Q: The target is the Coat F domain-containing protein from Caldanaerobius: MTERELLVLQDQLSNEELLIKKFRSYANESSDPEIKDECNRIAQKHMNHFNMLMRHINSAAAQGQYGQGYMPQRMY

The starting antibody Fv, numbered sequentially along each chain, is: VH: QVQLLQGGAGLLKPSETLSLTCAVYGGSVSDSYLSWIRQPPGKGLEWIGEIGNGRNINYNPSLESRISISVDTSKNQVFLRVRFVTAADTAVYFCSGLFYIPGEEHNVEIWGQGTMVTVSS VL: DIVMTQSPLSLPVTPGEPASISCRSSQSLRYGDVLTWLVWYLQKPGQAPHLLIYLDWNRASGVPGRFSGSGSGTDFTLKISRVEVEDVGVYYCMQAFQSPYTFGQGTKLEIK

The predicted pose of the binder on its target:
Amino acid sequence: MTERELLVLQDQLSNEELLIKKFRSYANESSDPEIKDECNRIAQKHMNHFNMLMRHINSAAAQGQYGQGYMPQRMY
Amino acid sequence: QVQLLQGGAGLLKPSETLSLTCAVYGGSVSDSYLSWIRQPPGKGLEWIGEIGNGRNINYNPSLESRISISVDTSKNQVFLRVRFVTAADTAVYFCSGLFYIPGEEHNVEIWGQGTMVTVSS
Amino acid sequence: DIVMTQSPLSLPVTPGEPASISCRSSQSLRYGDVLTWLVWYLQKPGQAPHLLIYLDWNRASGVPGRFSGSGSGTDFTLKISRVEVEDVGVYYCMQAFQSPYTFGQGTKLEIK
Repeated sequence: MTERELLVLQDQLSNEELLIKKFRSYANESSDPEIKDECNRIAQKHMNHFNMLMRHINSAAAQGQYGQGYMPQRMY
Repeated sequence: QVQLLQGGAGLLKPSETLSLTCAVYGGSVSDSYLSWIRQPPGKGLEWIGEIGNGRNINYNPSLESRISISVDTSKNQVFLRVRFVTAADTAVYFCSGLFYIPGEEHNVEIWGQGTMVTVSS
Repeated sequence: DIVMTQSPLSLPVTPGEPASISCRSSQSLRYGDVLTWLVWYLQKPGQAPHLLIYLDWNRASGVPGRFSGSGSGTDFTLKISRVEVEDVGVYYCMQAFQSPYTFGQGTKLEIK
């Protein structure tokens, strides 16, 4: 994996993180149970994308620091 | 559908080597995290170790000197060996896998049926 | 090693009522802002464990919507909004943050 490819993947991770936060916030603010459930389902979809990107970074031996240092090895 | 089928003997004498197999159907050992977990009778779960999809291996330090985990990609199987067993190794042994499945949005986790292993005292 | 502590260890429930199981880790399981490496399993009588919740709050495929997970970096809760008879078994939390992976002691859910 090139350094440019790593930076693109890291940028994509930040985008997924933002979307997770936004949809969890939307769910928490909604009073409609169906809208809450749908927003949490969308957030989970972005969590799965985030986890898949982390797996790719870890598999490519680019052991970058994301967030709080230590990076867990098992990817869901 | 991914399935894990376990094989191996259930009764051992002290100091023998425990050898267990876990055959993977419907998935690939190459695109997976493969783990061994044990559960002594009436007790909780203990993680033994895991081989990651990059072939890195992590063992529980309490067992590390006596255990090995290996994979045979041509047979699509993962193995556990525990050397020099004692009565304390009596447990149900599970294999589990976390598999990449095309079309699934997250990795799929599947457990084998478990193998009861008894070490005579 | 990260110690995982569950409570209660025994949980008798009436079908149709809610249930709640707590799990605490001896250190944070968070990686970054959104990933928390806490997993919930159910082991039904006579079976292997199966995955309920991964990464703190995400339901695995096929897990009914009555199950939900929530938590902080160290304090986690599994909730069942309305217990059904097929929910009986032992519930385990597990951390997959750092090797060796470790389980809680288990919570036995029973119909009373």

A: All structures and outcomes here are model predictions, untested by experiment.

Q: What does VH S35->D + E50->F do?

A: It is predicted to be deleterious. In the starting design, VH S35 hydrogen-bonds to target R74 and VH E50 forms a salt bridge with it. The variant has no reliable pose. Losing that charge pair is a plausible cause, but the two mutations cannot be separated.

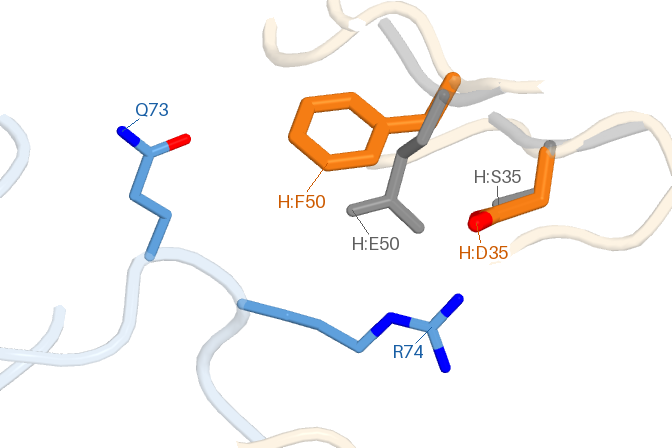
VH S35->D + E50->F overlaid on the earlier pose near target Q73 and R74, with old side chains gray, new ones orange and target residues blue. The close-ups each come from a single predicted structure, whose polar contacts are dashed; the text follows the consensus of the predictions, so the two can differ.

Q: And VL L55->G, in CDR-L2?

A: The prediction is deleterious. The leucine rests against target M47 and Y76. Glycine removes that hydrophobic surface, which may be why the model cannot place the antibody with confidence.

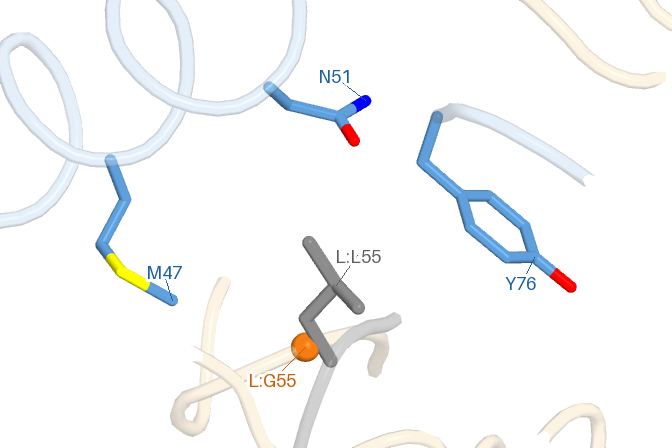
VL L55->G overlaid on the earlier pose near target M47, N51 and Y76.

Q: What about VL N58->S + R59->N?

A: This pair is predicted to be deleterious. VL N58 lies against target Q44 and M47, while the backbone of VL R59 hydrogen-bonds to Q44. The new pose is too uncertain to show what the shorter side chains do, so the starting design remains the parent sequence.

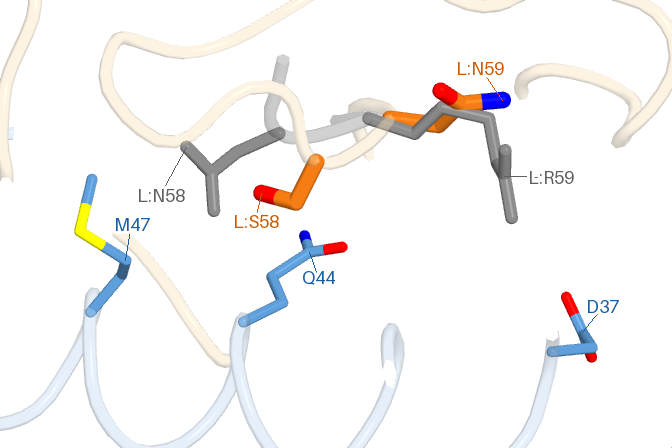
VL N58->S + R59->N overlaid on the earlier pose near target D37, Q44 and M47.

Q: How does VL D33->S fare in CDR-L1?

A: It is predicted to be beneficial and enters the parent sequence. The aspartate forms a salt bridge with target K21 but also sits near the negative E17. Serine hydrogen-bonds to both, suggesting that a neutral hydroxyl suits this mixed-charge patch better.

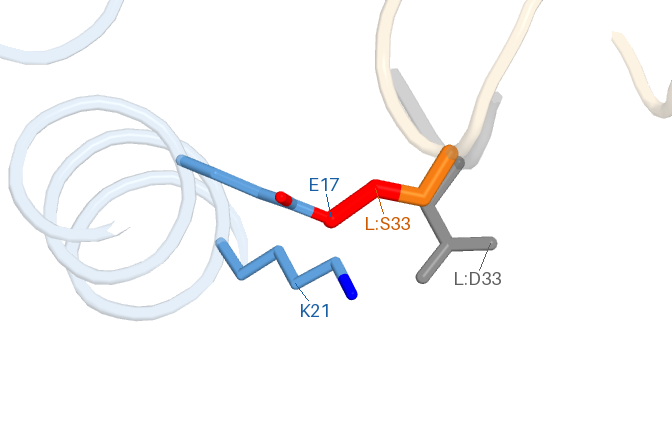
VL D33->S beside target E17 and K21.

Q: What happens with VL W37->Y?

A: The model predicts a benefit, and the mutation is kept. Tryptophan contacts target P72, R74, M75 and Y76, in the C-terminal loop. Tyrosine still lies against P72 and Y76 and adds a hydrogen bond to the R74 backbone, a likely source of the gain.

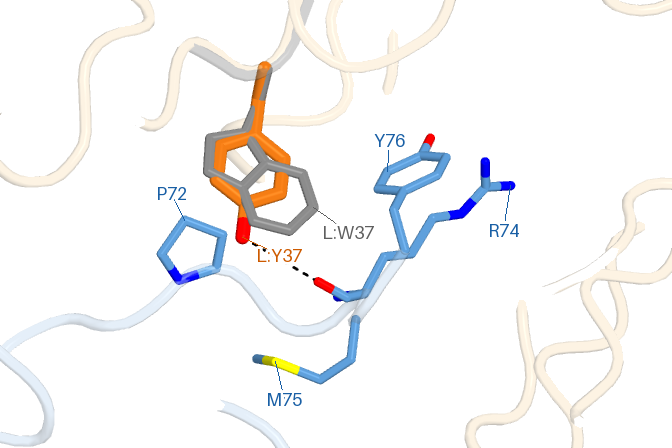
VL W37->Y beside target P72, R74, M75 and Y76.

Q: And the reversion VL S33->D?

A: That is predicted to be deleterious, so serine stays. The hydrogen bonds to target E17 and K21 disappear, and the aspartate instead makes a backbone hydrogen bond to target R24. An acid again seems a poorer match for this patch.

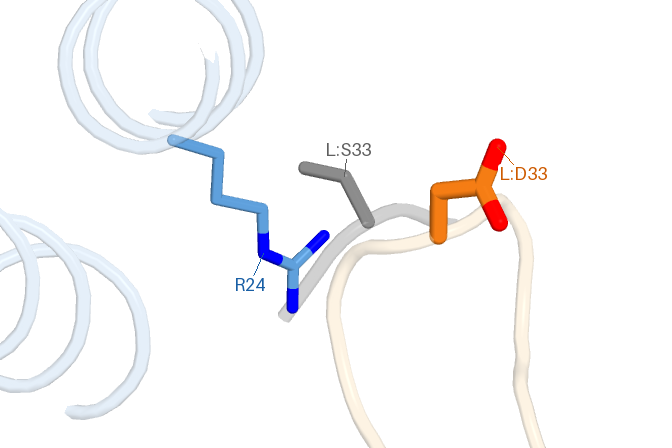
VL S33->D near target R24, with the old binder overlaid on the new pose.

Q: What does VH N58->Y + G103->D bring?

A: The pair is predicted to be strongly beneficial, and both join the parent sequence. At VH 58, in CDR-H2, a hydrogen bond to target Q73 gives way to ring packing against it. VH E50 gains a hydrogen bond to Q73, and VH Y100 gains one to the target M75 backbone. VH 103, in CDR-H3, has no consistent target contact before or after. The loop may be held better, but neither mutation can be credited alone.

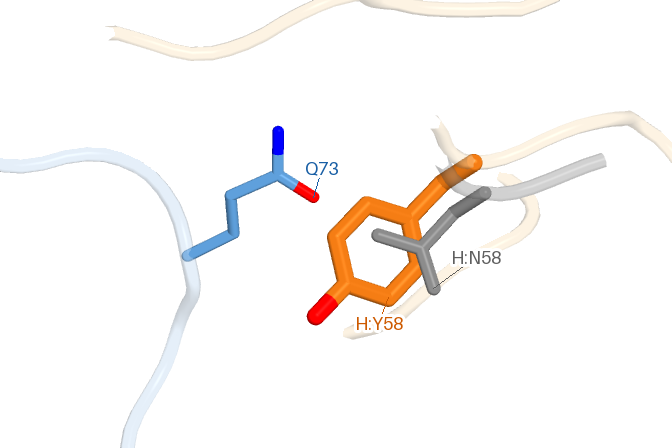
VH N58->Y beside target Q73.

Q: How about VH Y33->T, in CDR-H1?

A: A deleterious effect is predicted. The tyrosine lies against target Q73 and R74 and hydrogen-bonds to the backbone of Q73 and M75. Threonine, apparently too short, keeps no lasting contact. VH E50, VH Y100 and VL Y37 also lose hydrogen bonds to that loop.

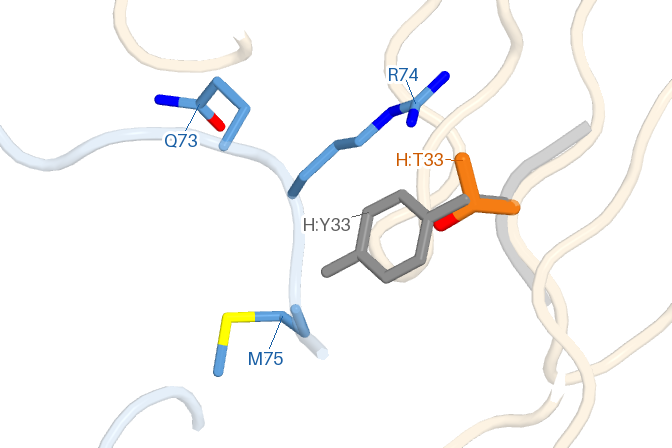
VH Y33->T near target Q73, R74 and M75.

Q: What is the result of VL L55->I?

A: It is predicted to be strongly deleterious. Leucine contacts target Y76 in the parent sequence, while isoleucine yields no dependable pose. Since the two are equally large and similarly hydrophobic, this result and the glycine one suggest that leucine's shape matters.

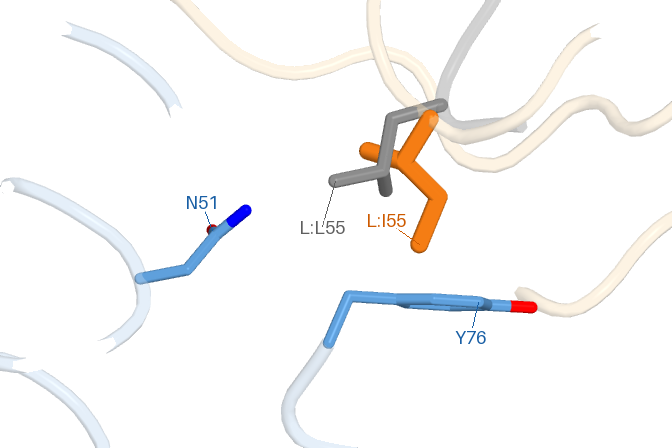
VL L55->I overlaid on the earlier pose near target N51 and Y76.

Q: And VH E50->D?

A: The prediction is strongly deleterious. Aspartate keeps the salt bridge with target R74 but loses glutamate's packing against it and the hydrogen bond to target Q73. VH Y33 and Y100 also lose their bonds to the target backbone. Reach seems to count as well as charge.

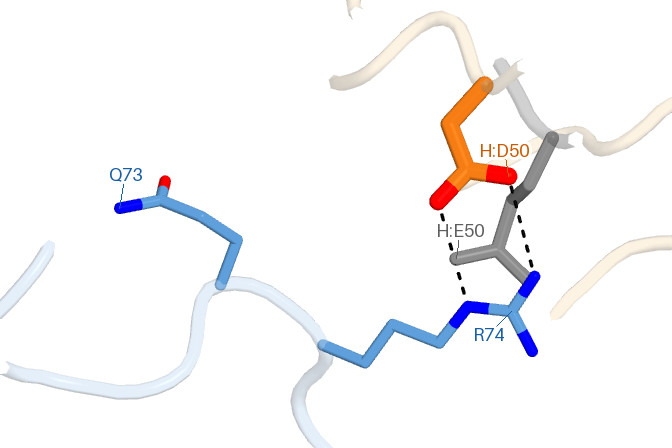
VH E50->D beside target Q73 and R74.

Q: What does reverting with VL Y37->W do?

A: This is predicted to be strongly deleterious. Both rings contact target P72, R74 and Y76, but tryptophan lacks the hydrogen bond to the R74 backbone, and VH E50 loses its bond to target Q73. The comparison again points to the tyrosine hydroxyl.

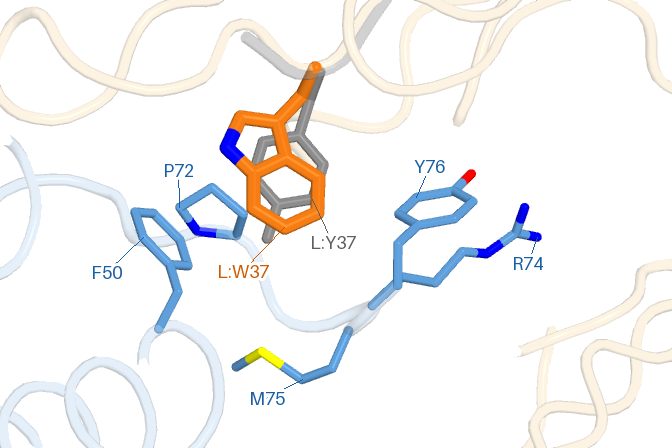
VL Y37->W near target F50, P72, R74, M75 and Y76, with the old binder overlaid on the new pose.

Q: How does VL Y31->V compare?

A: It is predicted to be neutral and is not carried forward. Valine touches target M71 and P72 just as tyrosine does, so a smaller hydrophobic group appears sufficient, even though VL F97 and Q98 lose some packing nearby.

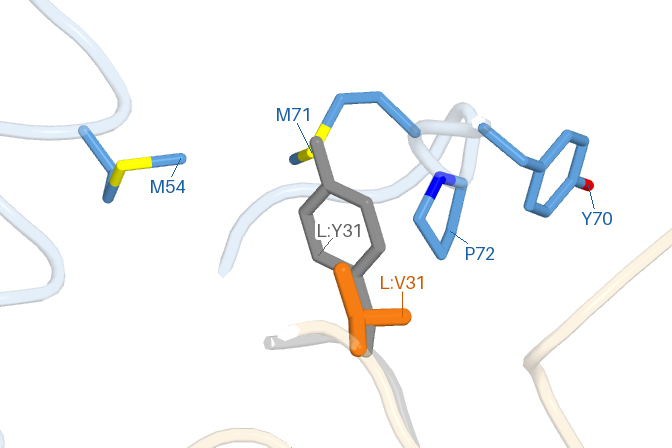
VL Y31->V near target M54, Y70, M71 and P72.

Q: What about VH Y58->N + VL F97->L?

A: Together they are predicted to be deleterious. Asparagine only grazes target Q73, where tyrosine packs. VL F97, in CDR-L3, lies against target Y70 and P72 and bonds to Y70 through its backbone, whereas leucine merely brushes P72. Either loss could be responsible.

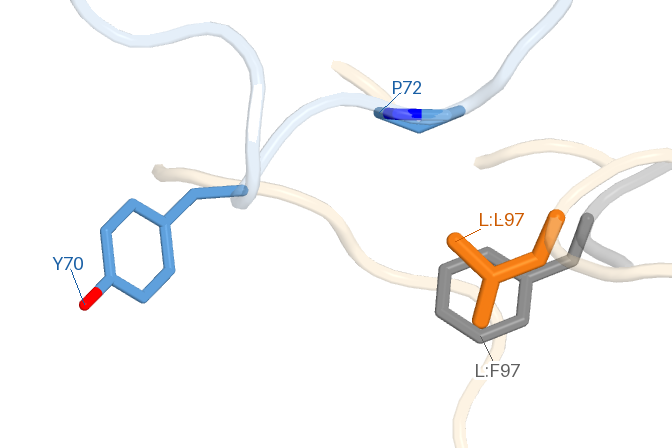
VL F97->L beside target Y70 and P72.

Q: And VH I51->F + Y58->G?

A: The predicted effect is neutral, leaving the parent sequence unchanged. VH 51 has no regular target contact with either side chain. Glycine gives up the packing on target Q73, but VH R55 now hydrogen-bonds to Q73 and VH I57 rests against it. These neighbours may compensate, so the ring at VH 58 is not always needed.

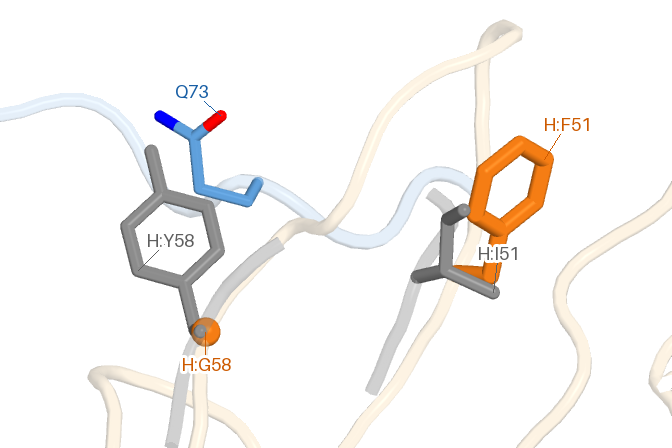
VH I51->F + Y58->G near target Q73.

Q: What comes of VH Y33->L + E105->K?

A: The model predicts a strongly deleterious effect. The pose moves, and leucine retains only packing on target R74, without tyrosine's hydrogen bonds. VH 105, in CDR-H3, goes from skimming target N48 and H49 to contacting N40 and R41. The lost bonds echo the threonine result, though the charge reversal may contribute.

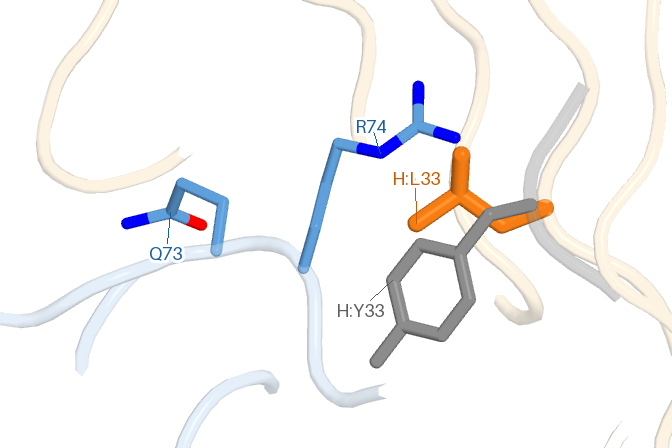
VH Y33->L near target Q73 and R74, with the old binder overlaid on the new pose.

Q: How does VL L35->Q + F97->L fare?

A: It is predicted to be strongly deleterious. In the parent sequence, VL L35 meets target F50 and VL F97 meets target Y70 and P72. Weakening two hydrophobic contacts could explain it, but no trustworthy pose emerges to confirm this.

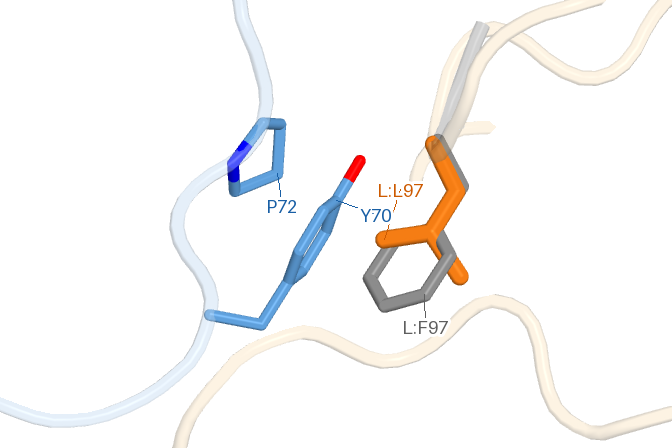
VL F97->L overlaid on the earlier pose near target Y70 and P72.

Q: Which design is best overall?

A: The one carrying VH N58->Y + G103->D and VL D33->S + W37->Y, which is predicted to be far better than the start and has a confidently modelled interface: VH: QVQLLQGGAGLLKPSETLSLTCAVYGGSVSDSYLSWIRQPPGKGLEWIGEIGNGRNIYYNPSLESRISISVDTSKNQVFLRVRFVTAADTAVYFCSGLFYIPDEEHNVEIWGQGTMVTVSS VL: DIVMTQSPLSLPVTPGEPASISCRSSQSLRYGSVLTYLVWYLQKPGQAPHLLIYLDWNRASGVPGRFSGSGSGTDFTLKISRVEVEDVGVYYCMQAFQSPYTFGQGTKLEIK

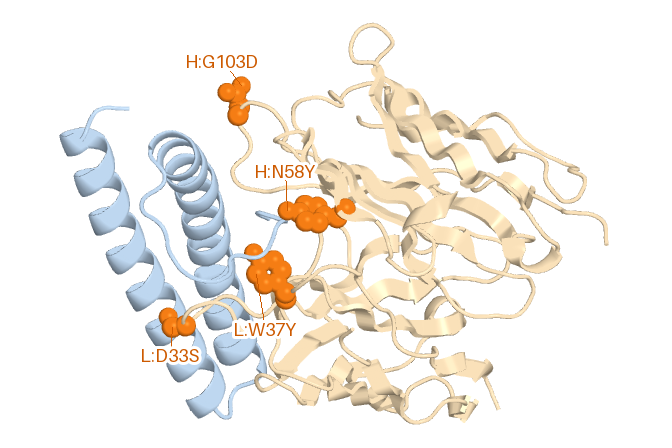
The final complex, with the target pale blue, the binder pale orange and side chains that differ from the start as orange spheres.

Q: What does this target want from a binder?

A: The predictions favor a close hold on the target loop from Y70 to Y76. That means tyrosines at VH 33 and VL 37 to bond to its backbone, a full-length glutamate at VH 50 to reach Q73 and R74, and leucine at VL 55 against Y76. On the target helices, they favor a small neutral hydroxyl at VL 33, facing E17 and K21.

VH Y58 and D103 are favored as a pair, although VH 58 shows some tolerance, as does VL 31. VH S35 and VL L35, N58, R59 and F97 are safest kept, though their replacements appear only in paired mutations.

The predictions argue against an acid at VL 33, tryptophan at VL 37, and losing the tyrosine at VH 33. Even conservative swaps, such as aspartate at VH 50 or isoleucine at VL 55, are best avoided.